Researcher: The site on UPF0102 protein HRUBRA_02194, a bacterial protein, combines a helix rich in alanine with strand and loop, and has arginines scattered around it. How does a nanobody cover such small nonpolar side chains while accommodating charge and exposed backbone?

The target sequence is: MPNGDDYEAATARWLAARGSRILTRNYRCRAGELDIVALAGGQLRFVEVRARSNPRFASAAASVDARKQDRLRRTAAHFLACRWRGAMPPCRFDVVVWEPDAQSGKLRPRLIENAF

The starting nanobody is: QVQLVETGGGLVQAGGSLRLSCAASGRSISNFIMAWFRQAPGTEREFVALIDSGGGTDYADSVKGRFVISRDNDKNMAYLQMNSLKSEDTAIYYCGAYTIAPGPGGGGVTPYNYWGQGTQVTVSS

Predicted starting complex, target first:
């Protein structure tokens, strides 16, 4: 059932159920795009959503190459300049990977904190 | 630490033009996003325009086609050219500089931002 845009919505719901406040989705600028921007415990989290469709995608941290990381950092800075009010919060970049559960075969999310 | 000083504000008739300058000191702005925000009395600070380190720009819908942001990294300056000014453009204009760096100890990232003190733009009819 889930397709590419379904995973992002599912991730947002999953993060919200775990106590995150979803501030925005699909934030875009000329530098790039942020899938989900969330706030939890006073920390701003920039979340990249991935679905496992390639065997080489086994490590979410390894799958975000240096150029993509740079674009995400610049896009996050753009978000902070344009949308954030008040004192600069601590931040991190996370990846949520949807991959088959070994038991059920059903796609399940796995959070990789501080992916880069 | 970066200090930002805005200049070029003033009184201008509707339909006129004004160029704001933002002089940075302390550090090179070459790796920063430079941005302009504005605040009119009784309102929240509003995004106007930004220019990233690679020269990419973005604008609030209310100013697209009328305002042009630019930078000169060699002079450590950012600029806002404001054309076809309207009374609703009346505000204090603030220059901002933003960057994100790796956090101490390798955990997460640390955003940095700096603001100028602002320059008044008043558009009369």
């Amino acid at each position: 059932m889930p397709n590419g845009d379904d995973y992002e919505a599912a991730t947002a719901r999953w993060l919200a159920a775990r106590g995150s406040r979803i501030l925005t989705r699909n934030y875009r600028c000329r530098a790039g795009e942020l899938d989900i921007v969330a706030l939890a415990g006073g920390q701003l989290r920039f979340v990249e959503v991935r679905a496992r469709s390639n065997p080489r995608f086994a490590s979410a941290a390894a799958s975000v190459d240096a150029r993509k990381q740079d674009r995400l950092r610049r896009t996050a800075a753009h978000f902070l300049a344009c949308r954030w009010r008040g004192a600069m919060p601590p931040c991190r970049f996370d990846v949520v990977v949807w991959e088959p559960d070994a038991q059920s075969g059903k796609l399940r999310p796995r959070l990789i904190e501080n992916a880069f | 630490q970066v200090q930002l000083v805005e200049t070029g504000g003033g009184l201008v008739q509707a339909g006129g033009s004004l160029r704001l300058s933002c002089a940075a000191s302390g550090r090179s702005i070459s790796n920063f996003i430079m941005a302009w925000f504005r605040q009119a009395p009784g309102t929240e600070r509003e995004f106007v325009a930004l220019i990233d380190s690679g020269g990419g720009t973005d604008y609030a819908d209310s100013v697209k086609g009328r305002f042009v942001i630019s930078r000169d990294n060699d002079k450590n300056m950012a600029y806002l050219q404001m054309n076809s000014l309207k009374s609703e453009d009346t505000a204090i204009y603030y220059c901002g500089a933003y960057t994100i760096a790796p956090g101490p100890g390798g955990g997460g990232v640390t955003p940095y931002n700096y603001w100028g003190q602002g320059t008044q733009v008043t558009v009369s009819s």

Modeller: Every structure and binding effect here is a prediction, with no binder made or assayed. Numbering runs sequentially along each chain, without an antibody scheme. At the start, the binder's Ile33, Leu50, Tyr98 and Ile100 lie against the target helix spanning Ala76 to Cys82. Further along CDR3, Val109 pairs backbones with the target's Cys91. Each candidate is compared with the parent, the best design so far.

Researcher: Does the Y98W candidate gain or lose affinity?

Modeller: It gains predicted affinity and becomes the parent. In CDR3, Tyr98 rests on the target's Ala81, while tryptophan also reaches Leu80. The broader ring probably covers more nonpolar helix surface. Elsewhere, the binder's Arg45 loses a backbone hydrogen bond to the target's Arg85, and its Asp58 eases away from His78.

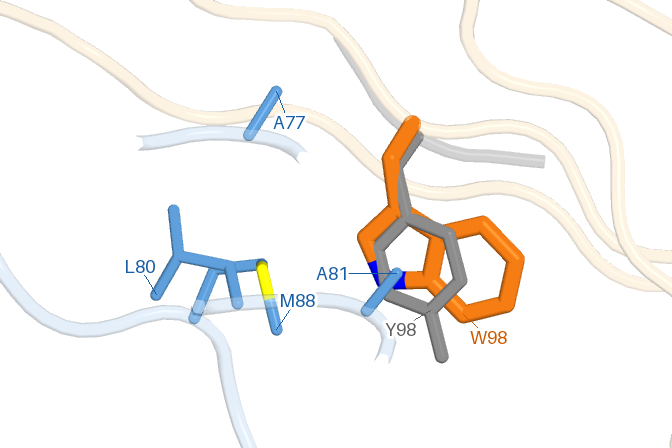
Y98W beside the target's Leu80 and Ala81, with the old side chain gray, the new one orange and target residues blue. Only one of the repeated predictions is pictured each time, with dashes for its possible hydrogen bonds; the discussion ignores those that don't recur across predictions.

Researcher: What does D58Y do to binding?

Modeller: It severely impairs predicted binding. Asp58 in CDR2 only grazes the target's His78 in this parent, and tyrosine lies against it. That added contact does not explain the decline, though the ring's bulk or the lost charge might.

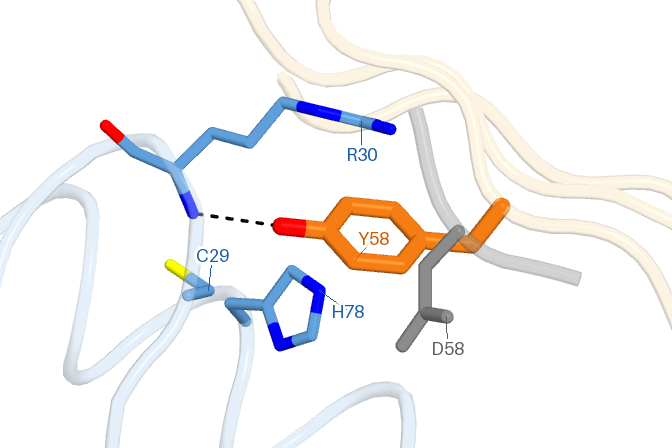
D58Y with the target's Cys29, Arg30 and His78.

Researcher: Should I expect D52N to boost binding?

Modeller: No, expect a decline. Asp52 in CDR2 brushes the target's Ala31, and asparagine makes only glancing contact with Arg30, Ala31 and Arg74. The two side chains have similar shapes, so I infer that negative charge is useful near those arginines.

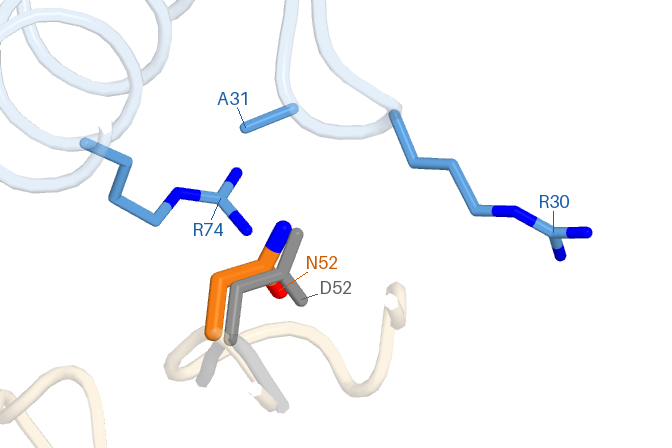
D52N with the target's Arg30, Ala31 and Arg74.

Researcher: Is affinity gained or lost with N113T?

Modeller: Much of the predicted affinity is lost. Asn113 in CDR3 sits against the target's Met88, but with threonine the complex cannot be placed reliably. Branching next to the backbone may disturb the loop, although that is conjecture.

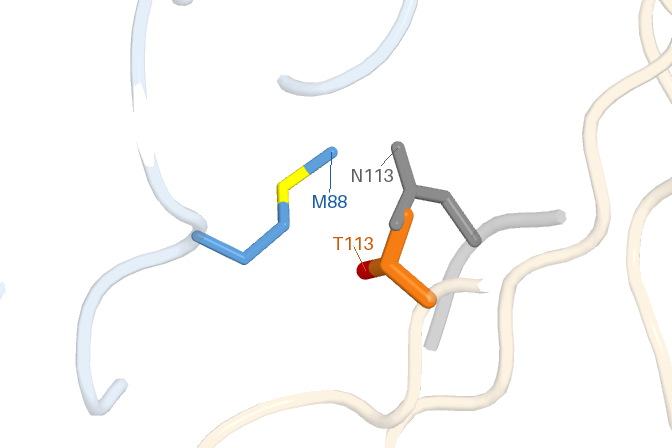
N113T near the target's Met88.

Researcher: What do P111A and N113R do together?

Modeller: They enhance predicted binding, and both carry forward. In CDR3, Pro111 touches the target's Leu80, Met88, Pro89 and Cys91, whereas alanine keeps only Met88. Arg113 retains asparagine's contact with Met88 and adds a hydrogen bond to the target's Gly86 backbone, while the binder's Gly108 loses its bond to Asn114. Arginine's reach may help, as may relaxing the proline's constraint, but neither mutation can be credited alone.

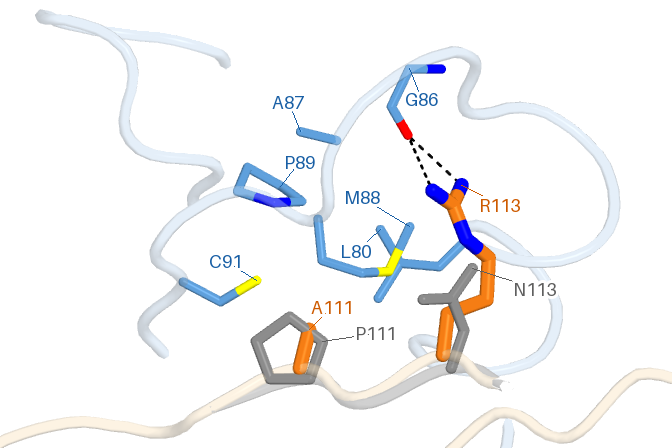
P111A and N113R with the target's Leu80, Gly86, Met88, Pro89 and Cys91.

Researcher: Is a boost likely from I33M?

Modeller: Yes, a boost is predicted, making this the parent. Ile33 in CDR1 contacts the target's Ala77 and His78, and methionine extends to Ala81 too. CDR3 also shifts: Thr110 and Ala111 hydrogen-bond to the target's Pro89 backbone, Ala111 meets Leu80, and Ile100 leaves Ala77. A side chain without isoleucine's early branch may let the binder settle more comfortably.

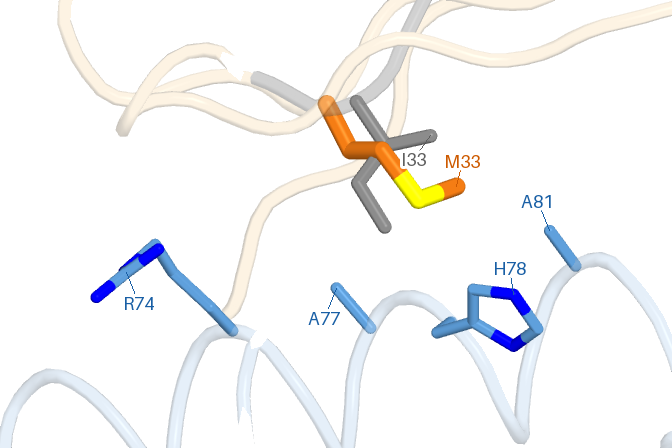
I33M with the target's Ala77, His78 and Ala81.

Researcher: Does a candidate with D52R and V109F gain or lose affinity?

Modeller: It loses predicted affinity heavily. In the current parent, Asp52 forms a salt bridge with the target's Arg74, while Val109 pairs with the Cys91 backbone and nestles against Cys91 and Phe93. The candidate has no dependable binding arrangement. Arginine could repel Arg74, and phenylalanine could crowd the strand, but their effects cannot be separated.

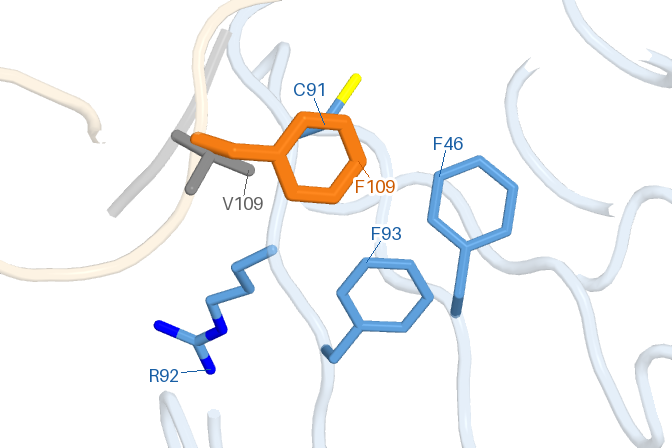
V109F with the target's Cys91, Arg92 and Phe93.

Researcher: How does D52A affect binding?

Modeller: It greatly impairs predicted binding. Alanine gives up the salt bridge and packing with the target's Arg74 and makes no lasting contact of its own. CDR3 also loses hydrogen bonds from Gly107 to the target's Asn114 and from Thr110 to Pro89, along with Ala111's contact with Leu80. Together with the asparagine result, this suggests that the carboxylate helps anchor the interface.

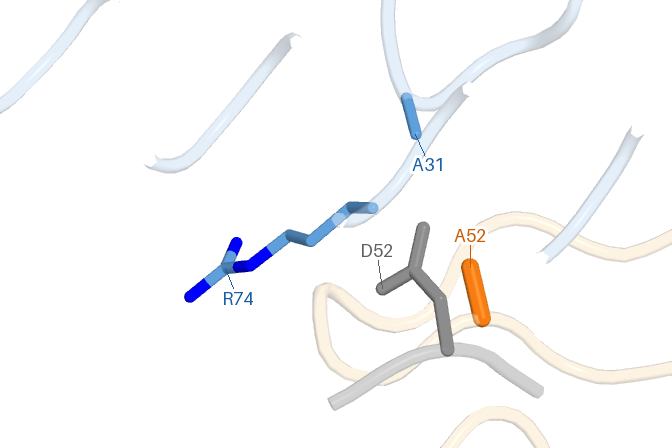
D52A with the target's Ala31 and Arg74.

Researcher: Should I expect a boost from G54N with W98K?

Modeller: No, expect a steep decline. Gly54 in CDR2 skims the target's Arg74, and Trp98 covers Leu80 and Ala81. Neither replacement holds a consistent contact, and the binder docks differently. Charged lysine is plausibly a poor match for that nonpolar patch, but losing glycine's flexibility could also contribute.

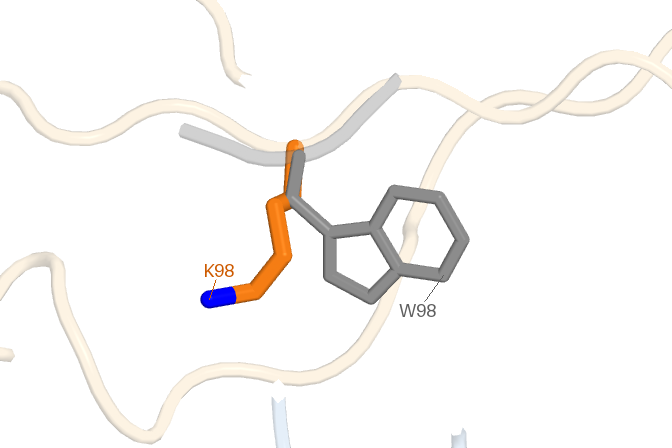
W98K with the old binder laid onto the new pose and no target residue near enough to be drawn.

Researcher: Does I100V gain or lose affinity?

Modeller: Neither; predicted affinity is about the same, so the parent stays. Ile100 in CDR3 touches the target's Ala76, Leu80 and Phe93, and valine trades Leu80 for Ala77. The binder also loses the hydrogen bonds from Asp58 to His78 and from Thr110 to Pro89, plus Ala111's contact with Leu80. Either branched hydrophobic residue seems adequate between helix and strand.

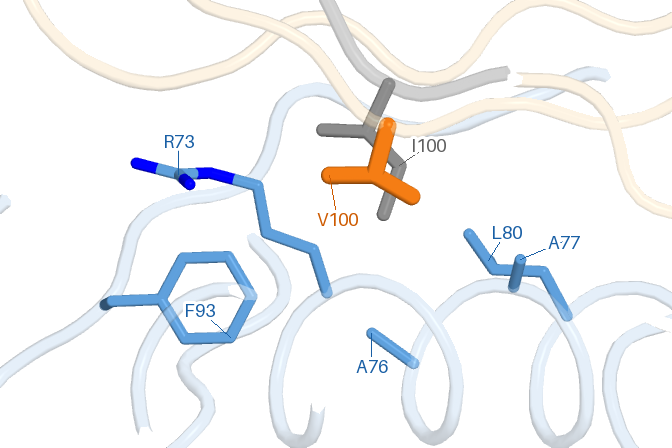
I100V with the target's Ala76, Ala77, Leu80 and Phe93.

Researcher: What does G107Q do?

Modeller: It leaves predicted binding essentially unchanged and is not kept. Gly107 in CDR3 makes a backbone hydrogen bond to the target's Asn114, which glutamine only brushes. Neighboring Gly108 picks up a bond to Asn114, perhaps compensating, while Thr110 loses its bond to Pro89.

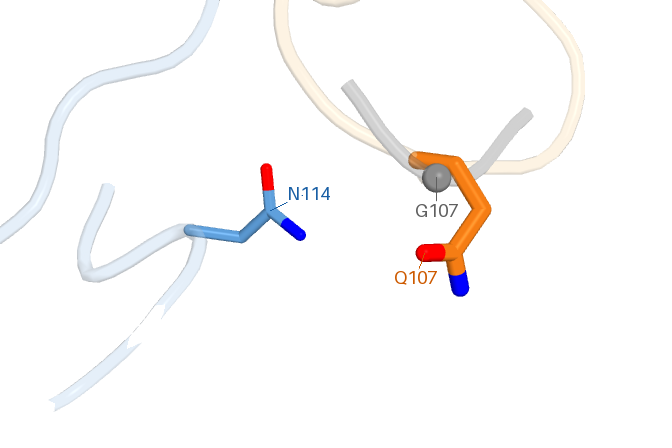
G107Q beside the target's Asn114.

Researcher: Would D58S boost binding?

Modeller: No, a decline is predicted. Asp58 now both hydrogen-bonds to and rests against the target's His78. Serine preserves the bond without the packing, so a hydrogen bond alone apparently cannot replace aspartate's fit or charge.

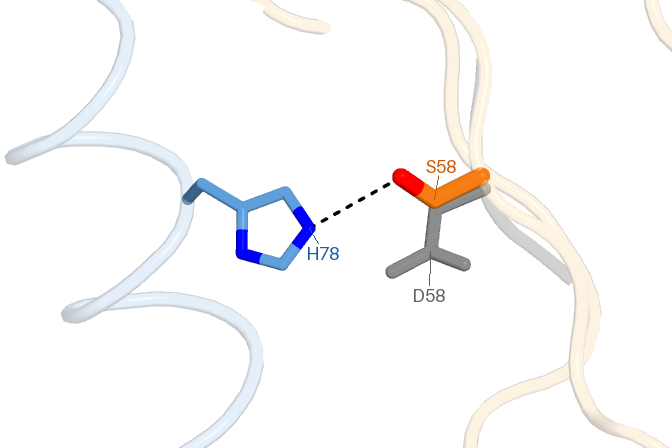
D58S beside the target's His78.

Researcher: Is affinity gained or lost with D58G and V109I?

Modeller: Neither; predicted affinity is roughly conserved, and the parent stands. Glycine gives up the contact with the target's His78. Ile109 keeps valine's backbone pairing and its contacts with Cys91 and Phe93, and adds Arg92, while the binder's Gly107 loses its bond to Asn114. Isoleucine might offset a cost at position 58, or glycine might simply be tolerated. Either way, Asp58 is not indispensable.

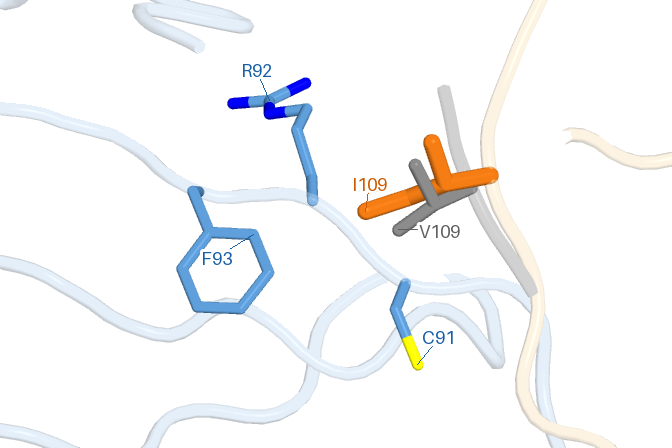
V109I with the target's Cys91, Arg92 and Phe93.

Researcher: What does M33L do to binding?

Modeller: It enhances predicted binding and carries forward. Leucine keeps methionine's contacts with the target's Ala77 and His78 but drops Ala81. Those are the same partners isoleucine had, so the contacts alone do not explain the ranking. Leucine may fit well because it branches farther out than isoleucine and is less floppy than methionine.

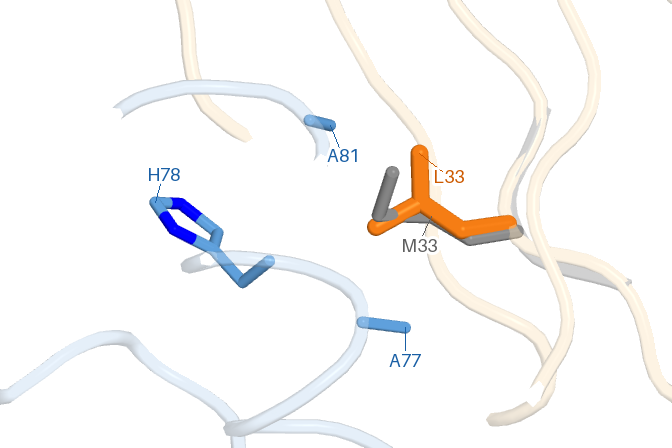
M33L with the target's Ala77, His78 and Ala81.

Researcher: Should I expect L50F to boost binding?

Modeller: No, expect a decline. At this CDR2 position, leucine and phenylalanine both lie against the target's His78. The contacts offer no clear reason, though the rigid ring may fit less well.

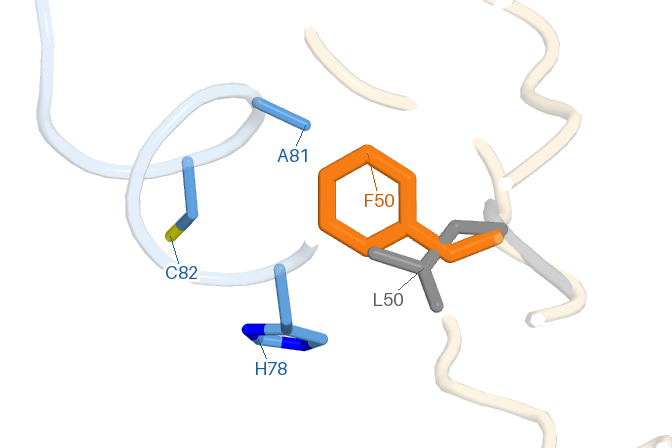
L50F with the target's His78, Ala81 and Cys82.

Researcher: Does T57N gain or lose affinity?

Modeller: Neither; predicted affinity hardly moves, and threonine stays. Both residues merely graze the target's Arg30 from CDR2, which suggests a peripheral position.

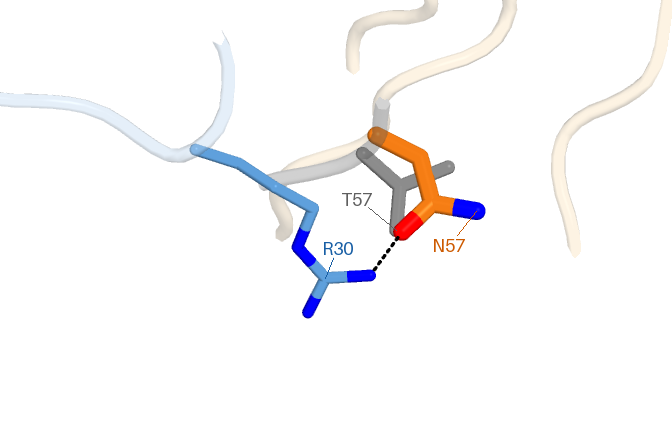
T57N near the target's Arg30.

Researcher: Which design comes out best overall?

Modeller: The one carrying I33L, Y98W, P111A and N113R. Its predicted binding is far better than that of the starting design, and its interface is modelled with confidence.

Its sequence is: QVQLVETGGGLVQAGGSLRLSCAASGRSISNFLMAWFRQAPGTEREFVALIDSGGGTDYADSVKGRFVISRDNDKNMAYLQMNSLKSEDTAIYYCGAWTIAPGPGGGGVTAYRYWGQGTQVTVSS

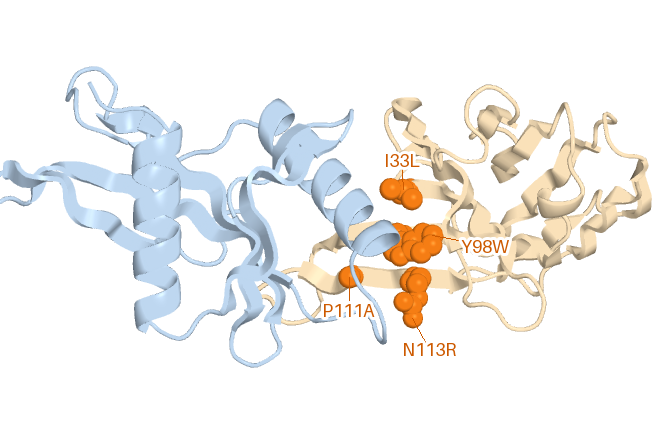
The whole final complex, with the target pale blue, the binder pale orange and side chains that differ from the start as orange spheres.

Researcher: What does this target want from a binder?

Modeller: The predictions favor nonpolar cover over the helix: the binder's Leu33 on Ala77 and His78, Leu50 on His78, Trp98 on Leu80 and Ala81, and isoleucine or valine at 100 reaching Ala76 and Phe93. Beside that cover, they favor Asp52 paired with the target's Arg74 and, less strictly, Asp58 bonded to His78.

Along the strand and loop, they favor the binder's Val109 pairing backbones with Cys91, and Ala111 together with Arg113 around Met88, the arginine reaching the Gly86 backbone. Binder positions 57 and 107 appear more forgiving.

The predictions argue against removing the negative charge at 52, phenylalanine at 50, tyrosine or serine at 58, and threonine at 113. Lysine at 98 and phenylalanine at 109 are also suspect, though each appears only alongside another mutation.